Single-residue changes in a minibinder designed against a DinB family protein

The target is a DinB family protein from Actinomycetes.

Target sequence: MSYGLRDLDGVRVELCDECGFDDRGLGPLPAAFAEVYASLQQLERHPDAGRRPEEETWSGSEYAEHCVDVADQILAICDRAAGRPESASVVSLSQAAAATDDLMGALSATQWEAVTDGWPFEVRVRGALIHLLHDLEHHVLDVRRGYAKLALADGVEVVTSRR

Starting binder sequence: MSPERRREALRELEEMLAAAPTATPEEKIEHLREIARHLRRGEISARETMKAVMALKEEIYEHRDDDPAIMRRARLALHAVFRAAGEQSRAQR

Structure prediction before any mutation:
């Protein structure tokens, strides 16, 4: 069973059985982040973004806000570990996307491997960013499932009303 | 904000972190709810909660197949923590 950072034979990897994320199969991080942030921005604009699919499940807008909050937190953690000045807080997906890309472009090889603080186990800057990527990709699926659930419920209501 | 309440909250976080591997599912859920309360009261910061929250999250997902109803409640508790942390962060700007 896996969700998040794991220690496999002395190697720290990010794995998720729920969304299929596998750190070992990743392409270049800047491209992966650009893609996931673009997906979240598109999903945030969906007509149903303000609707919860059910009372206990977040709406697309609530997930987007969560993703921004997580990005803001992880970017601050990475800046501190890399010895960089703390950047301004990000408050939108657009700002999170730009800040994530700027950080990755600025890190030296040594800074990528700097140890971050605040985890129950050792996590380097690279690992923290991979964890952020996983969280963002995981929530893309959460949001898509929510929209699909709303679409099915709307379709069932129309069919039932015709009868 | 009371310095005494803040010191107590930080002590509780250390206890929750230490207890995470052996806590029952119900205890994990209650720990997350208490963290959310401390965040909303301004007694602790999101960064200070991260070790305990990540440890509790890891344990919850390690056993996610045991009881789906428990898993749903645990996810709601995690969401409450994340919401409280975000609200606190935005209020401090």
């Amino acid at each position: 069973m896996s969700y998040g950072l794991r220690d496999l034979d002395g190697v720290r990897v990010e794995l998720c059985d729920e969304c299929g994320f596998d750190d070992r199969g990743l392409g270049p991080l800047p491209a992966a982040f650009a893609e996931v942030y673009a997906s979240l921005q598109q999903l945030e604009r969906h007509p149903d973004a303000g609707r919860r699919p059910e009372e206990e499940t977040w709406s697309g807008s609530e997930y987007a806000e969560h993703c921004v909050d997580v990005a803001d937190q992880i970017l601050a953690i990475c800046d501190r570990a890399a010895g960089r000045p703390e950047s301004a807080s990000v408050v939108s997906l657009s700002q999170a996307a730009a800040a994530t890309d700027d950080l990755m472009g600025a890190l030296s090889a040594t800074q990528w491997e700097a140890v971050t603080d605040g985890w129950p186990f050792e996590v380097r800057v690279r690992g923290a960013l991979i964890h952020l990527l996983h969280d963002l990709e995981h929530h893309v699926l959460d949001v898509r499932r929510g929209y699909a659930k709303l679409a099915l419920a709307d379709g069932v209501e129309v069919v039932t009303s015709r009868r | 904000m009371s310095p005494e309440r803040r010191r107590e909250a930080l002590r509780e976080l250390e206890e929750m972190l230490a207890a995470a591997p052996t806590a029952t599912p119900e205890e994990k859920i209650e720990h997350l709810r208490e963290i959310a309360r401390h965040l909303r009261r301004g007694e602790i910061s999101a960064r200070e909660t991260m070790k305990a929250v990540m440890a509790l999250k890891e344990e919850i997902y390690e056993h996610r197949d045991d009881d789906p109803a428990i898993m749903r409640r645990a996810r709601l508790a995690l969401h409450a923590v994340f919401r409280a942390a975000g609200e606190q962060s935005r209020a401090q700007r």

All structures and outcomes described here are computed, and none is measured by experiment.

1. L17→E alters a leucine in binder helix 1 that only grazes target P120. With this change in place, the target is predicted to be engaged far worse than by the starting design, which remains the reference. The mutant has no reliably modelled binding position. So faint a contact hardly explains the loss, and the charge may instead disturb the binder's own helix packing.

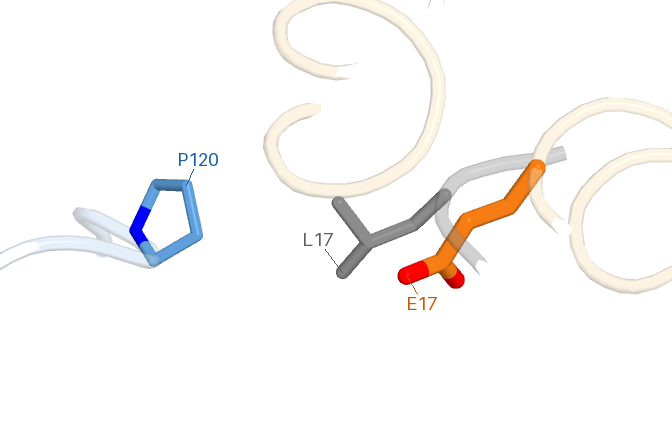
Binder change L17→E near target P120, with the old side chain in gray, the new one in orange and target residues in blue. In every panel, a dashed line is a polar contact in that particular model; the text follows the consensus of the predictions, so the two can differ.

2. R93→V replaces the binder's last residue, which lies against S89 and V91 in a target loop. Modelled with the target, the mutant appears a far weaker binder than the reference and is set aside. Its placement on the target becomes uncertain. Valine may be too short to reach the loop, although that alone seems a small cause for so large an effect.

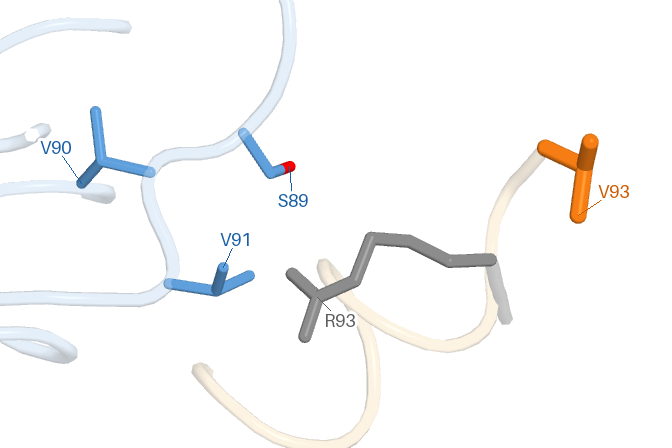
Binder change R93→V beside target S89, V90 and V91.

3. A46→L enlarges a residue of binder helix 3 that is in marginal contact with target Q73. When it is applied, binding should weaken greatly, so the reference stands. No dependable arrangement of the complex emerges. Leucine may not fit where alanine does, but the contacts cannot confirm this.

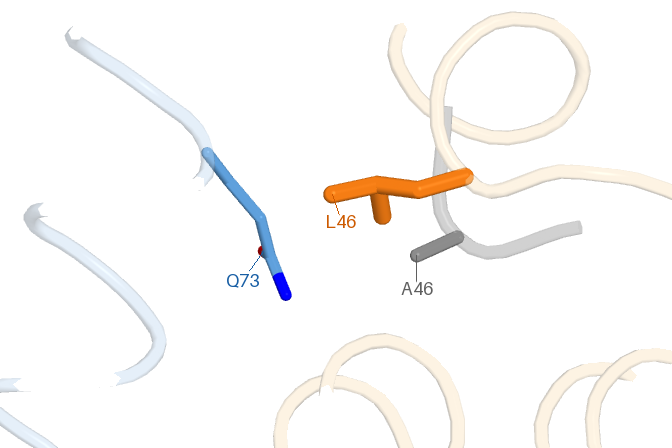
Binder change A46→L near target Q73.

4. R75→L falls in binder helix 4, where the arginine forms a salt bridge with target E18. The change weakens predicted binding and is not kept. Leucine makes no persistent contact with the target. Binder F82 gains target V70, but the binder also loses the contacts of M50 with target W119, R72 with target E56 and R93 with target S89. The acidic loop residue E18 probably needs a long, positive partner.

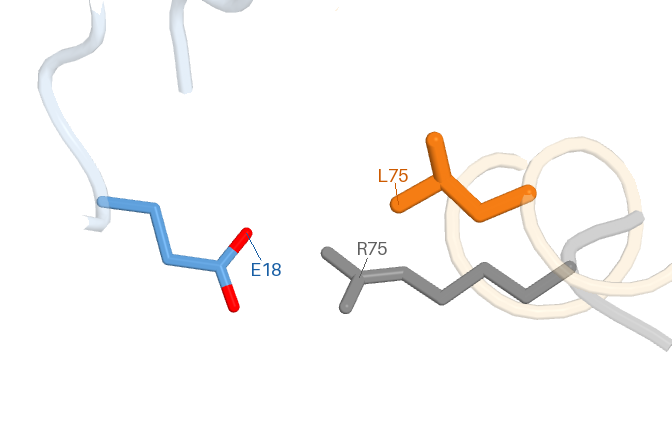
Binder change R75→L opposite target E18.

5. A55→Q affects a helix 3 alanine of the binder that rests against target P120. Against the target, it makes for an essentially unchanged binder in the prediction, and the reference stays. Glutamine only brushes P120, while binder K51 comes into contact with that proline. A proline ring offers no hydrogen-bonding partner, so the amide probably has little to add.

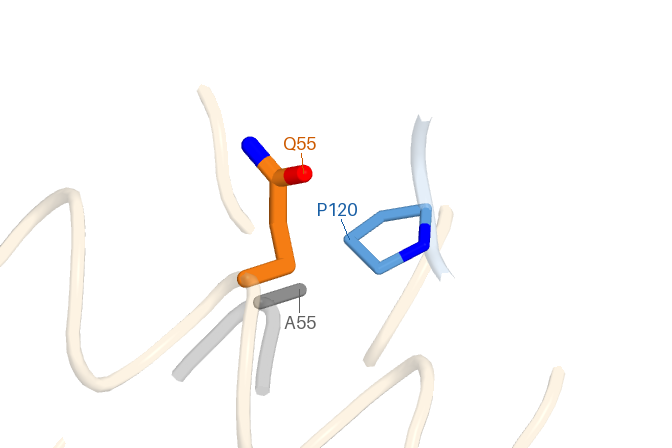
Binder change A55→Q beside target P120.

6. R47→Q replaces an arginine of binder helix 3 that sits close to the likewise positive target R80. Predicted affinity after the change is improved, and this mutant becomes the reference. Glutamine lies against R80 and hydrogen-bonds to target D117. Further along the helix, binder K57 gains a hydrogen bond to target H131 and a salt bridge to target D135, and binder E62 pairs with target R6. Binder M50 loses target W119, and binder K51 loses its contacts with target G118. Relief of charge repulsion by a neutral, polar side chain is the likely benefit.

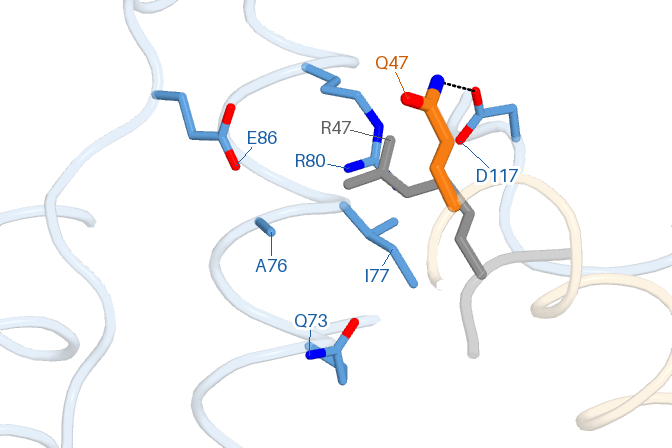
Binder change R47→Q among target Q73, A76, I77, R80, E86 and D117.

7. E58→F changes a glutamate of binder helix 3 that pairs with target R6 in the starting design but, in the current reference, just lies against target G4. With phenylalanine in place, the target is predicted to be engaged better, and the change is carried forward alongside R47→Q. The ring settles among target Y3, W119, F121 and H131. Binder K51 recovers its contacts with target G118, including a backbone hydrogen bond, while binder Q47 loses its bond to target D117. This aromatic patch probably suits a nonpolar side chain better than a carboxylate, which is costly to strip of water.

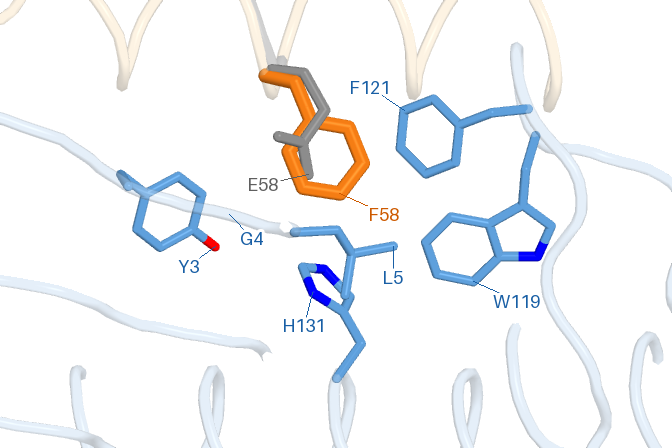
Binder change E58→F among target Y3, G4, L5, W119, F121 and H131.

8. Q47→F returns to binder position 47, where the glutamine rests against target R80. The modelled mutant appears to bind more weakly than the reference, so glutamine stays. Phenylalanine touches target I77, R80 and D117, but the backbone hydrogen bond between binder K51 and target G118 disappears. Removing the positive charge is evidently not all that matters: a bulky, nonpolar ring may be ill suited to the charged R80 and D117.

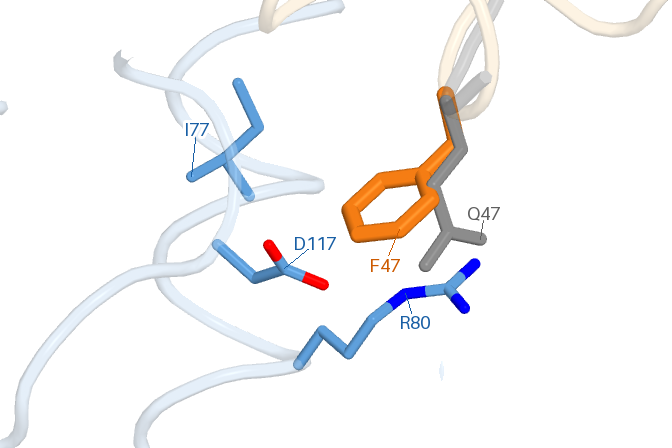
Binder change Q47→F beside target I77, R80 and D117.

9. A55→Q is now made in the reference carrying Q47 and F58, where the binder's alanine still meets target P120. Here binding should weaken, and the change is dropped. Glutamine keeps the P120 contact and binder M54 gains target H131, so the contacts do not explain the decline. The same change is neutral in mutant 5, which suggests that its cost depends on its neighbours, perhaps on F58 one helical turn away.

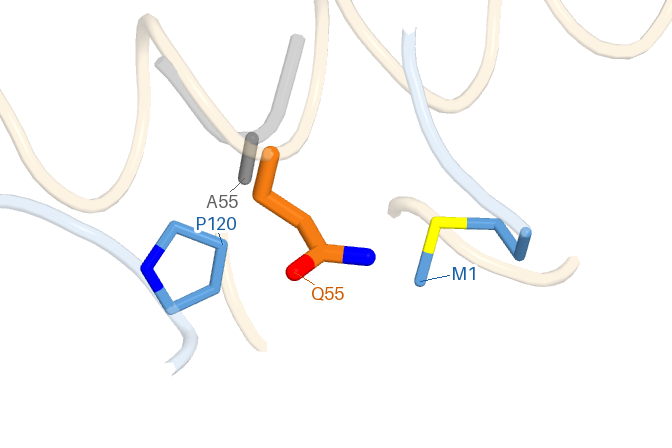
Binder change A55→Q near target M1 and P120.

10. R64→Y lies in the binder loop after helix 3, where the arginine touches target M1 and forms salt bridges with target D17 and E18. The change weakens binding in the model, leaving the reference as it is. Tyrosine finds no lasting partner on the target. Binder K51 also loses its backbone bond to target G118, and binder R83 loses target E65 and D69. As at position 75, the acidic loop seems to call for a positive charge.

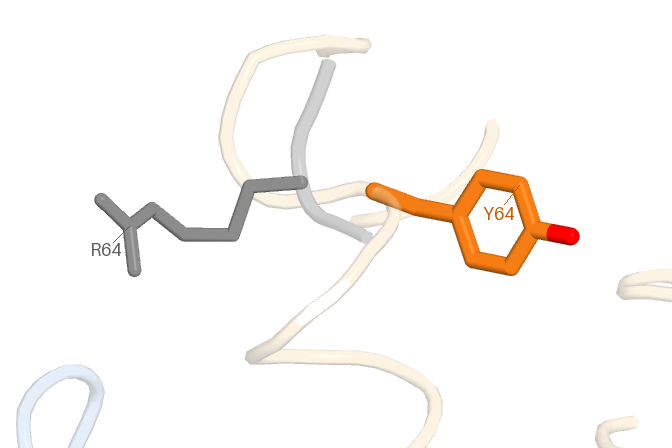
Binder change R64→Y, with the old binder laid onto the new pose and no target residue close enough to be drawn.

11. M54→I replaces a methionine of binder helix 3 that lies against target W119. It makes for a worse predicted binder and is not retained. Isoleucine reaches target W119, P120 and F121, and binder M50 and R90 gain contacts with target W119 and E65, respectively. However, the binder loses the contacts of Q47 with target R80 and the hydrogen bonds of K51 to target G118 and K57 to target H131, while its R83 approaches the positive target R52. The stiff, β-branched side chain may shift the helix in a way that flexible methionine does not.

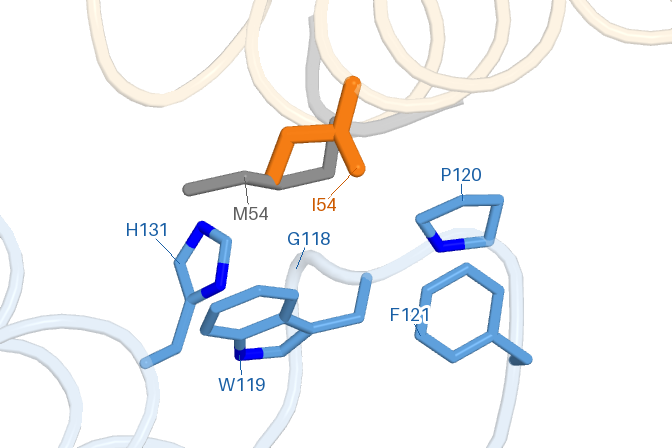
Binder change M54→I among target G118, W119, P120, F121 and H131.

12. F82→L alters a ring in binder helix 4 that covers H66, D69, V70 and Q73 along a target helix. Computed affinity is sharply reduced, and the reference keeps its phenylalanine. Leucine retains only H66. Binder A85 also loses target Q73, and binder R90 loses target V91. Being nonpolar is apparently not enough here, as the site seems to need the breadth of the phenyl ring.

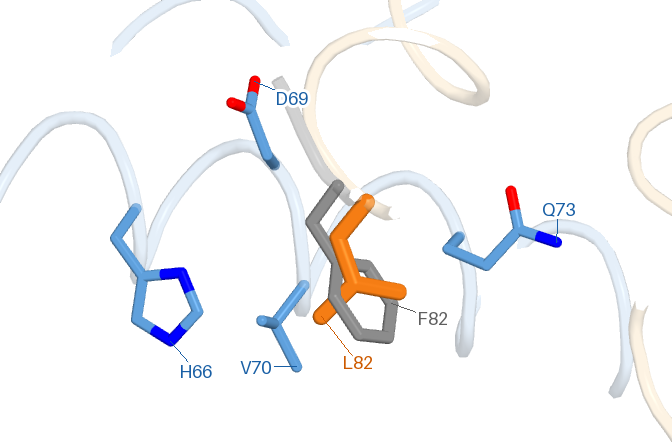
Binder change F82→L against target H66, D69, V70 and Q73.

13. A85→M lengthens a residue of binder helix 4 that touches target Q73. With methionine in place, the target is predicted to be engaged better, and the mutant becomes the reference, now carrying R47→Q + E58→F + A85→M. Methionine meets the same Q73, while binder M54 gains target H131 and binder F58 gains target P120. Binder K51 loses its backbone bond to target G118, and binder R83 loses target E65 and D69. The longer side chain may cover Q73 more fully, though the mixed contact changes leave the cause uncertain.

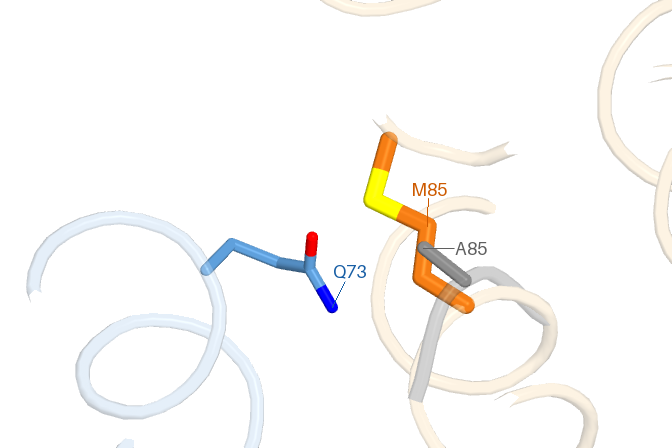
Binder change A85→M beside target Q73.

14. E62→S shortens a glutamate of binder helix 3 that touches target S2 and forms a salt bridge with target R6. In the modelled complex the mutant seems to bind about as well as the reference, which is retained. Serine hydrogen-bonds to the backbone of target Y3. Either the new bond makes up for the salt bridge or neither contributes much.

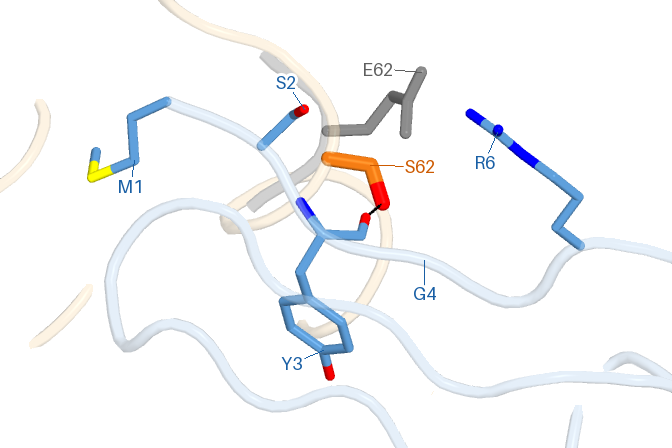
Binder change E62→S near target M1, S2, Y3, G4 and R6.

15. R73→K exchanges an arginine of binder helix 4 that lies against target E56. Binding should persist about unchanged, and the change is not adopted. Lysine meets E56 in the same way. Both side chains are long and positive, so arginine's guanidinium group is probably dispensable here.

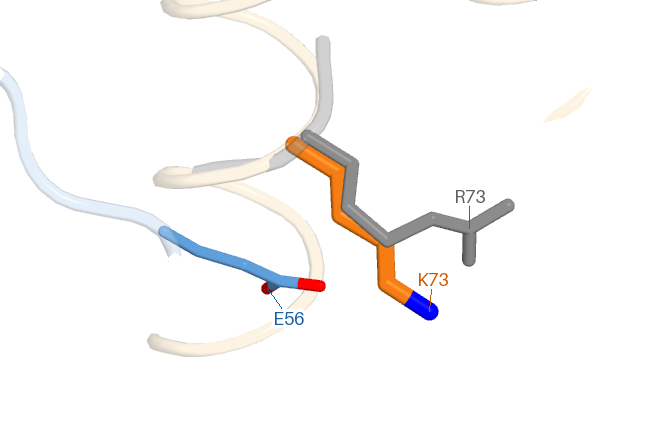
Binder change R73→K beside target E56.

16. F82→H revisits the binder phenylalanine, which in this reference covers target H66, V70 and Q73. The change greatly weakens predicted binding and is discarded. Histidine, like leucine, holds only H66. Binder F58 also loses target Y3 and P120, although binder K51 gains P120. A smaller, polar ring does not substitute, which together with mutant 12 suggests that the site needs both size and nonpolar surface.

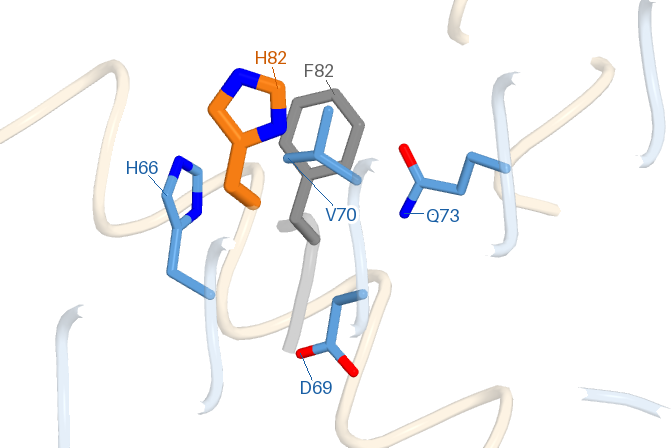
Binder change F82→H against target H66, D69, V70 and Q73.

17. F58→L replaces the binder ring that sits among target Y3, W119, P120, F121 and H131. It makes for a binder of about the same predicted strength, so the reference keeps F58. Leucine contacts only F121, and binder K51 gains a salt bridge with target D117, which may offset some of the lost packing. Since leucine does about as well, the advantage over glutamate probably comes from nonpolar character more than from aromatic stacking.

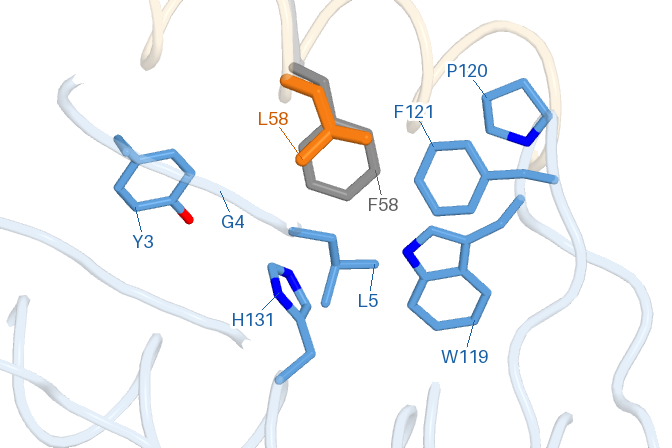
Binder change F58→L among target Y3, G4, L5, W119, P120, F121 and H131.

The best design overall is mutant 13, with R47→Q + E58→F + A85→M. It is predicted to bind far better than the starting design, and its interface is modelled with confidence.

Final binder sequence: MSPERRREALRELEEMLAAAPTATPEEKIEHLREIARHLRRGEISAQETMKAVMALKFEIYEHRDDDPAIMRRARLALHAVFRAMGEQSRAQR

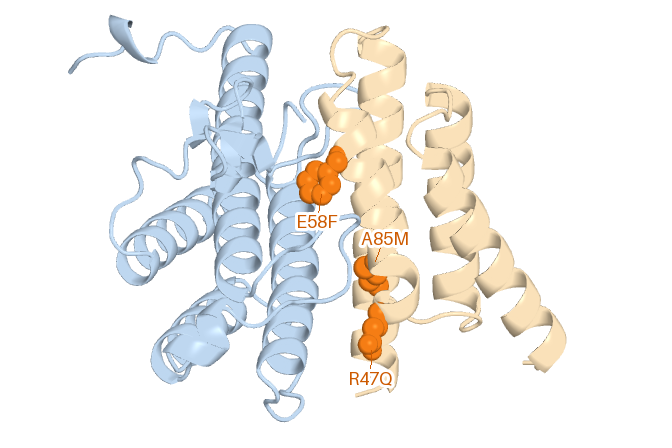
The whole final complex, with the target in pale blue, the binder in pale orange and the side chains that differ from the start as orange spheres.

Against this target, the predictions favor an interface carried by binder helices 3 and 4, with nonpolar patches flanked by complementary charges. On helix 3, they favor a nonpolar side chain at 58, either phenylalanine or leucine, facing the aromatic cluster around target F121. Methionine is preferred to isoleucine at 54 against target W119, and a small alanine suffices at 55 against target P120. Opposite target R80, position 47 does best with neutral, polar glutamine. On helix 4, the predictions favor phenylalanine at 82 over target H66, V70 and Q73, and methionine at 85 beside target Q73. Arginines at binder positions 64 and 75 suit the acidic target D17 and E18. Binder K57, R83 and R90 also pair with target acids in the final model, though their contributions are untested, while position 62 tolerates serine and 73 tolerates lysine.

The predictions argue against a positive charge or a bulky ring at binder position 47, an acid at 58, leucine or histidine at 82, and giving up the arginines that face the acidic loop. They also disfavor glutamate at 17, leucine at 46 and valine at 93, showing that a residue with little target contact is not necessarily free to change.